Editing a nanobody against an aconitase X swivel domain protein

The target is an aconitase X swivel domain-containing protein from an unclassified Mesorhizobium, possibly just one domain of it. All structures and outcomes here are computed, and none is measured.

Target sequence: MISDALPILALEKPINLWGGLDPRDGTITDGGHPQRGQSIAGKVVILPGTHGSSSGVSILIDAVRRGFGPAAIVVRRPDPQIAIASLLARELYGTTLPVKVANADEYSQLEKQRSISVAHLFPSRDQNS

Starting nanobody: QVQLVESGGGLVQAGGSLRLSCAASGSISNLILMGWYRQAPGKQREVVATSIGSGYIHYADSVKGRFTISRDNDKNTVDLQMNNLKPEDTADYYCRALLLSPSGVITWYWGQGTQVTVSS

The two are predicted to dock like this:
Amino acid sequence: MISDALPILALEKPINLWGGLDPRDGTITDGGHPQRGQSIAGKVVILPGTHGSSSGVSILIDAVRRGFGPAAIVVRRPDPQIAIASLLARELYGTTLPVKVANADEYSQLEKQRSISVAHLFPSRDQNS
Amino acid sequence: QVQLVESGGGLVQAGGSLRLSCAASGSISNLILMGWYRQAPGKQREVVATSIGSGYIHYADSVKGRFTISRDNDKNTVDLQMNNLKPEDTADYYCRALLLSPSGVITWYWGQGTQVTVSS
């Protein structure tokens, strides 16, 4: 299928989920963010981190519930807000929000790519626990 | 450590109302979620209603319009107002909380449960 690959959105700065993301369409709304106006919906998001209130977890969950969540999130280091959002999306809506903790080389490569398939990020036989 | 204490369960006639309360105590840091789950005999535990962050609320479809969750972040309490109760609402009701520690550890807690019985 020629459309197996999903676009990558490599965020240039951490995102404030509380007040910096519109759950109704997945748009980055933080006026200080260089990618304000771009949407995370349906994309593989390379995320340098989150900041701000942990209440922002609910914003990401609401985006996922509405169908405007990312296809996957790639972080360099574990991010508690992202982990909680992934757990709660499954708990409340039965929805998988794939999250990968990438090593430095992999993260850097993905930042430079335009697209990748979820299957290449998460090989099926070696599913992350 | 965190403890969750439920109250307010009991026996009620169909069409009646009950209010459940849950208080969290102990070493409370960042209380991401408080909510109510239930388990009827022979069934799996299911979500009833949750309050996430500063006001995002989720209800199971089966209770929408009849149940109202409310949360007091200052007192670390969550209440469930259950109106127009039906026999199928009969279950053990459990308070649940999700905490995020200052060090980033994510921990779930369960209460002991409180029985709600709705007679026809």

The site is mostly helical, spanning target S54 to R65 and P80 to Y93, with W18 on a loop. Numbering is sequential along each chain, without an antibody scheme. Each mutant is compared with the reference, the best design so far, initially the starting nanobody.

Mutant 1. Do I to F at position 32 (CDR1) and G to D at position 55 (CDR2) leave binding intact? Prediction: No, they badly impair it. Binder I32 rests against target I84, while binder G55 has no steady partner. The mutant has no reliable placement, so neither the added ring nor the charge can be singled out.

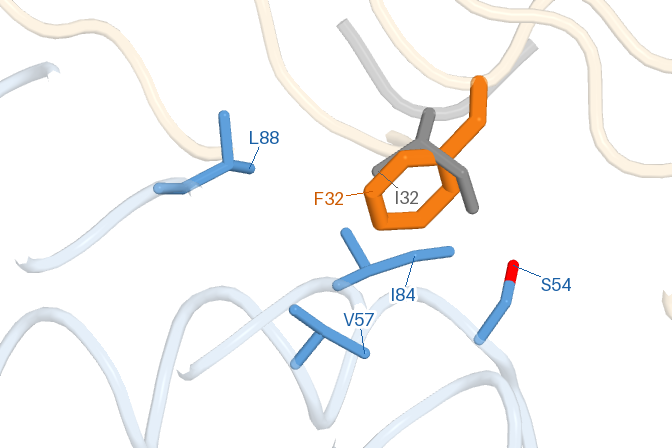
I32F near target S54, V57, I84 and L88, with the old side chain gray, the new one orange and target residues blue. Throughout, dashed lines are the polar contacts of just the one model drawn; the text goes by what most predictions agree on, which may be fewer bonds.

Mutant 2. Do I to V at position 32 and L to F at position 98 (CDR3) make this binder stickier? Prediction: No, far less sticky. Both original residues touch target I84, and binder L98 also meets target L88. Shrinking one and enlarging the other may spoil that fit, but the mutant's position is too uncertain to tell.

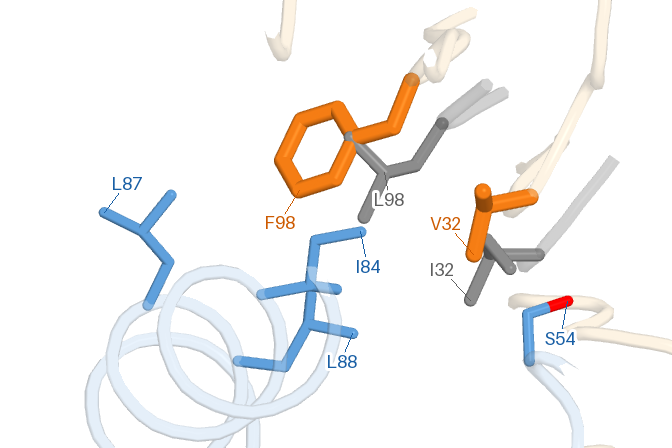
L98F and I32V with target S54, I84, L87 and L88.

Mutant 3. Will L to W at position 100 (CDR3) let the binder engage the target more strongly? Prediction: No, less strongly. The leucine lies against target P80 and I84. Tryptophan keeps P80 but trades I84 for target S54 and Q81, polar neighbours that probably reward a large ring less.

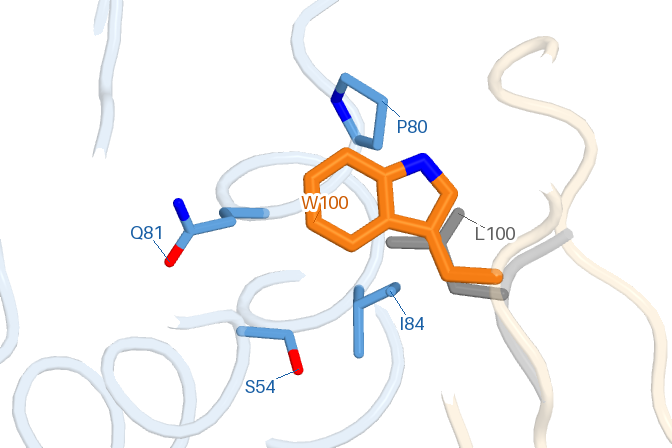
L100W with target S54, P80, Q81 and I84.

Mutant 4. Does I to P at position 106 (CDR3) leave binding intact? Prediction: No, it severely impairs it. The isoleucine meets target I84, whereas proline touches target L87, and binder L98 loses I84 too. Proline's constrained backbone may reshape the loop.

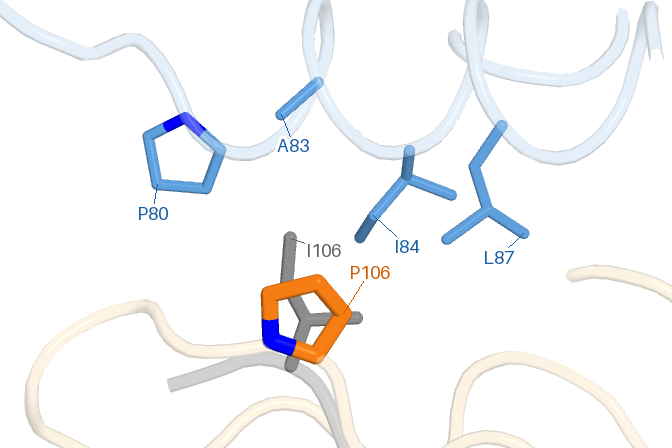
I106P with target P80, A83, I84 and L87.

Mutant 5. Do H to Y at position 58 (CDR2) and I to P at position 106 make the binder stickier? Prediction: No, less sticky. Like histidine, tyrosine lies against target L92 and Y93, but its hydrogen bond goes to the L92 backbone instead of Y93. Proline here retains target I84. The setback is smaller than with proline alone, so tyrosine may partly compensate.

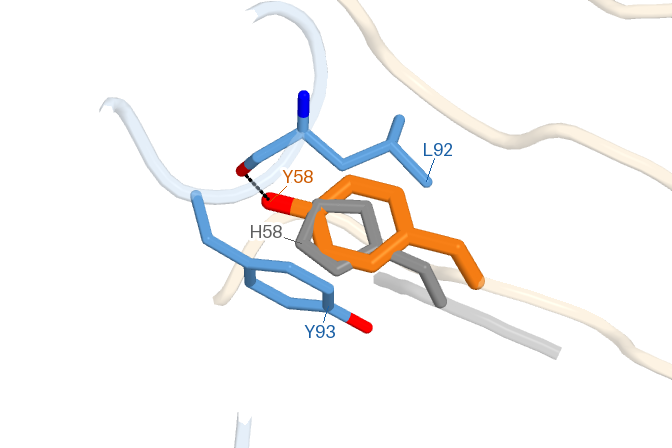
H58Y with target L92 and Y93.

Mutant 6. Will L to F at position 100 and I to L at position 106 strengthen engagement? Prediction: No, they weaken it greatly. Both original side chains touch target I84. The replacements are still hydrophobic, yet no dependable arrangement emerges, suggesting that shape matters too.

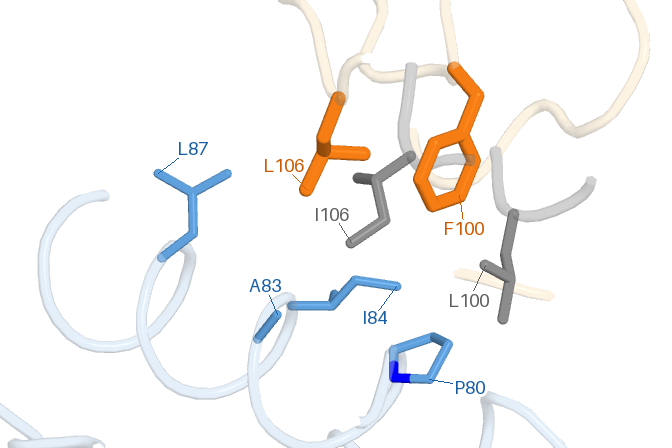
I106L and L100F with target P80, A83, I84 and L87.

Mutant 7. Do T to L at position 50 and H to F at position 58, both in CDR2, leave binding intact? Prediction: Yes, and they improve it. Threonine only grazes target L92, while leucine settles against it. Phenylalanine keeps target L92 and Y93, giving up histidine's hydrogen bond. Binder V47 gains L92 and binder I106 gains target P80, though binder I32 and L100 lose target I84. Better burial of L92 among nonpolar groups plausibly explains the pair's gain. Both edits enter the reference.

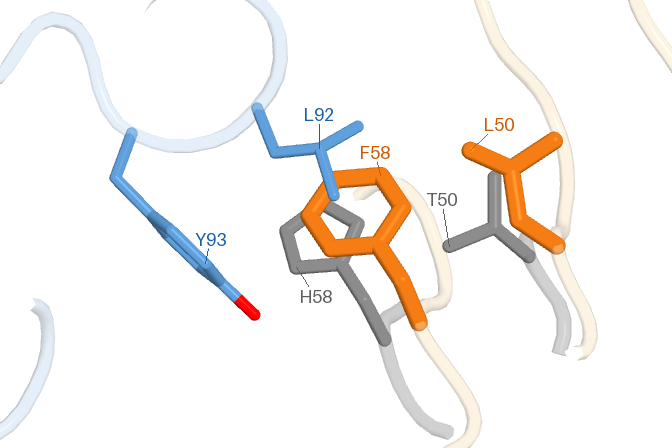
H58F and T50L with target L92 and Y93.

Mutant 8. Do G to D at position 55 and L to D at position 99 (CDR3) make the binder stickier? Prediction: Yes, stickier. Neither original residue has a steady partner. Binder D55 merely brushes target W18 and binder D99 stays free, so contacts do not explain the gain. Both edits carry forward. Tolerance of D55 here casts suspicion on phenylalanine in mutant 1, although the background differs.

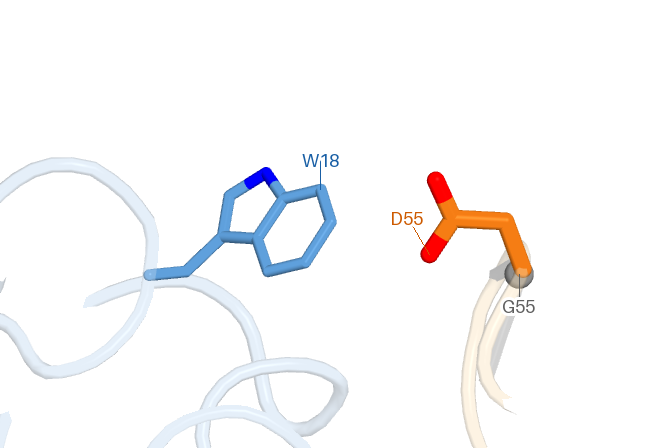
G55D with target W18.

Mutant 9. Will L to F at position 50 and F to W at position 58 let the binder engage more strongly? Prediction: No, much less strongly. Binder L50 and F58 share target L92, with F58 also against target Y93. Enlarging both may crowd this patch, though the model cannot place the mutant with confidence.

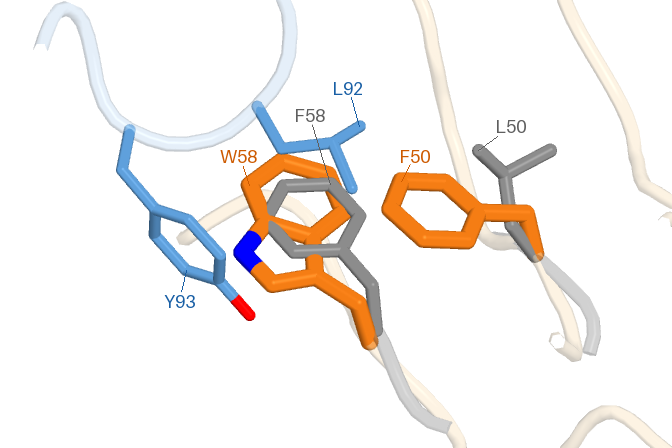
F58W and L50F, overlaid on the earlier pose, with target L92 and Y93.

Mutant 10. Do I to L at position 32 and F to Y at position 58 leave binding intact? Prediction: No, they sharply impair it. In the reference, binder I32 touches target S54, and binder F58 meets target L92 and Y93. One edit moves a branch and the other adds a hydroxyl. With no trustworthy complex, this mutant alone cannot separate their effects.

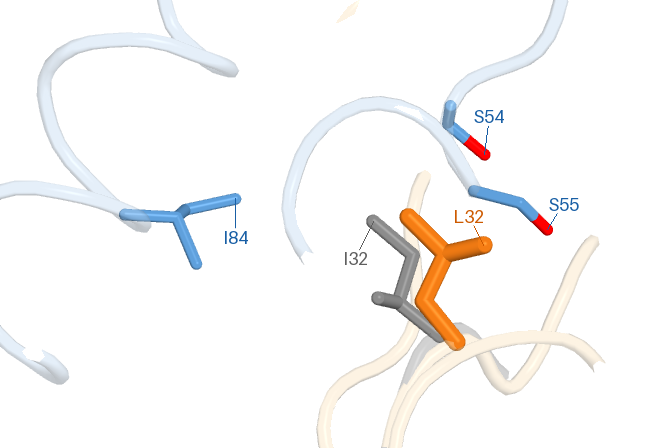
I32L, overlaid on the earlier pose, with target S54, S55 and I84.

Mutant 11. Does L to F at position 33 (CDR1) make the binder stickier? Prediction: No, far less sticky. Both side chains contact target L88, so the contacts leave the drop unexplained. The rigid ring may fit the available space poorly.

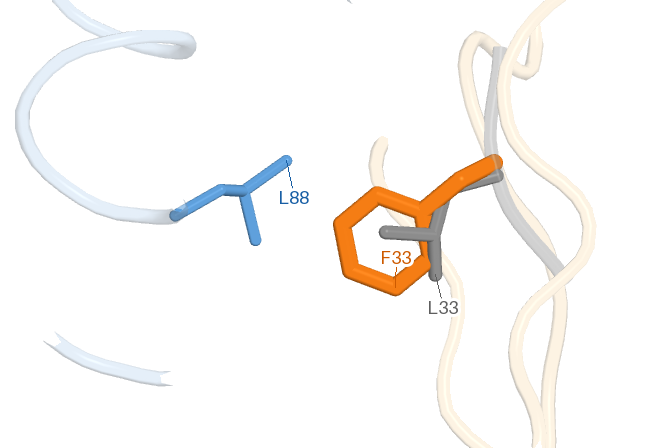
L33F with target L88.

Mutant 12. Will I to T at position 52 and Y to K at position 56, both in CDR2, strengthen engagement? Prediction: No, they weaken it greatly. Binder I52 lightly touches target S58, I61, L88 and L92. Binder Y56 lies along target S58, I61 and D62 and hydrogen-bonds to target R65 and Y93. No reliable placement remains, perhaps because the edits remove nonpolar surface and bring a positive charge near R65.

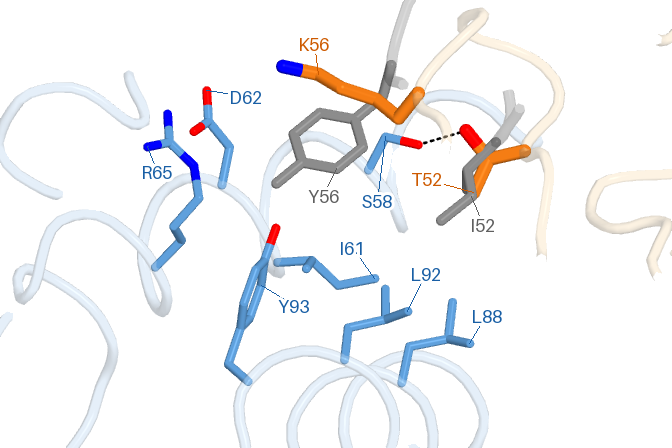
Y56K and I52T with target S58, I61, D62, R65, L88, L92 and Y93.

Mutant 13. Do L to F at position 50 and I to V at position 52 leave binding intact? Prediction: No, they badly impair it. Binder L50 presses on target L92, which binder I52 skims, and the mutant's placement is uncertain. Phenylalanine at 50 also appears in mutant 9, making it a suspect, but it is never tested alone.

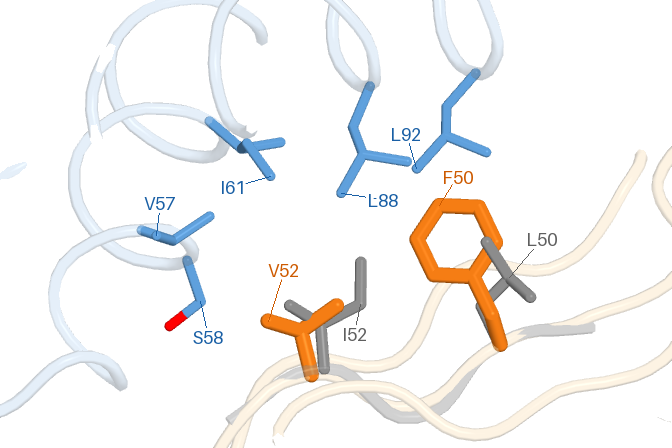
I52V and L50F, overlaid on the earlier pose, with target V57, S58, I61, L88 and L92.

Mutant 14. Do F to W at position 58 and L to F at position 100 make the binder stickier? Prediction: No, much less sticky. Binder F58 covers target L92 and Y93, while binder L100 now only grazes target S54 and P80. The mutant finds no convincing position. Either larger ring could be responsible.

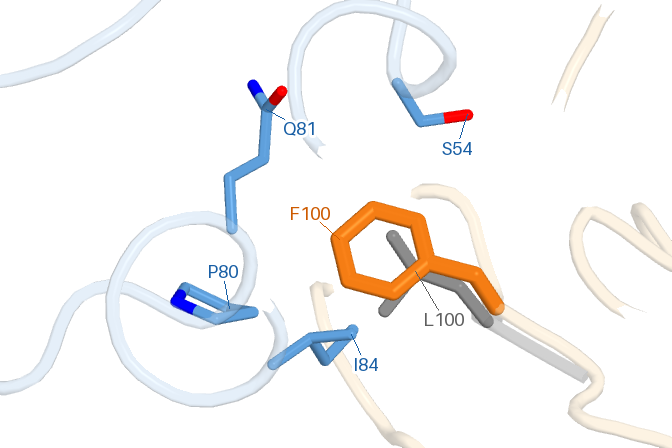
L100F, overlaid on the earlier pose, with target S54, P80, Q81 and I84.

Mutant 15. Will G to Y at position 53 (CDR2) and L to V at position 100 let the binder engage more strongly? Prediction: No, far less strongly. Binder G53 sits just within reach of target S55, possibly leaving no room for a ring, while valine shortens the side chain near target P80. The complex is too uncertain to distinguish these causes.

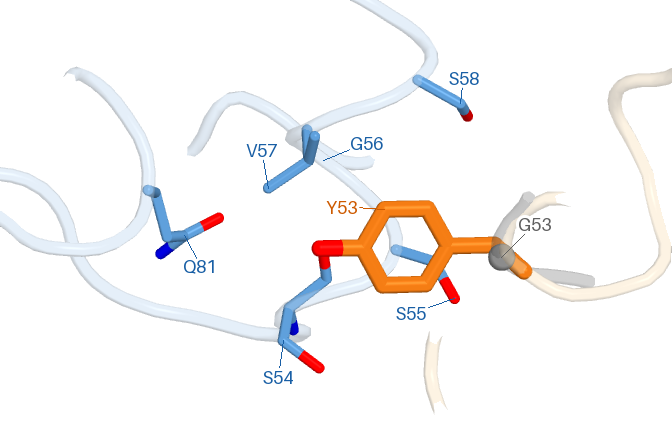
G53Y, overlaid on the earlier pose, with target S54, S55, G56, V57, S58 and Q81.

Mutant 16. Does I to L at position 32 leave binding intact? Prediction: Yes, and it improves it. Isoleucine touches target S54, whereas leucine also reaches target V57 and I84, probably because it branches farther from the backbone. This implicates tyrosine at 58 in mutant 10, at least in that pairing. Leucine joins the reference.

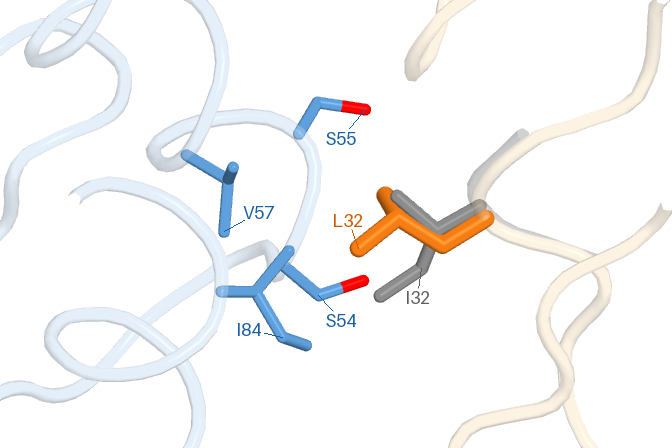
I32L with target S54, S55, V57 and I84.

Mutant 16 is the best design overall, with a confidently modelled interface and predicted binding far better than at the start. It carries L32, L50, D55, F58 and D99.

Final nanobody: QVQLVESGGGLVQAGGSLRLSCAASGSISNLLLMGWYRQAPGKQREVVALSIGSDYIFYADSVKGRFTISRDNDKNTVDLQMNNLKPEDTADYYCRALDLSPSGVITWYWGQGTQVTVSS

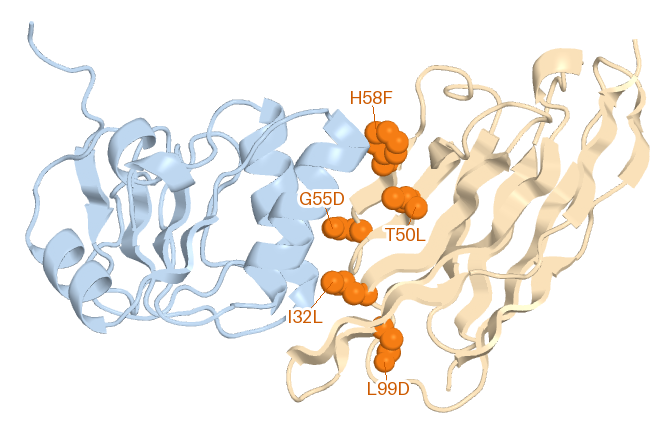
The final complex, with the target pale blue, the binder pale orange and side chains that differ from the start as orange spheres.

The predictions favor closely fitted nonpolar side chains on this target's helices. Binder L32, L98 and I106 surround target I84, binder L33 meets target L88, and binder W108 meets target L87. Binder V47, L50 and F58 cover target L92.

Polar contacts persist from start to finish. Binder Y37 hydrogen-bonds to target E91, and binder R96 forms a salt bridge with it. Binder Y56 bonds to target R65 and Y93, binder N30 to target S54, and binder S54 to target S55 through a backbone hydrogen bond. Of these binder residues, only Y56 is ever edited. The aspartates at 55 and 99 are favored as a pair, for unclear reasons.

The predictions most clearly discourage binder F33, W100 and P106, each tested alone, and Y58 in place of phenylalanine. They also disfavor rings at 32, 50, 53 and 98, tryptophan at 58, smaller residues at 52 and lysine at 56, though that evidence comes only from paired edits.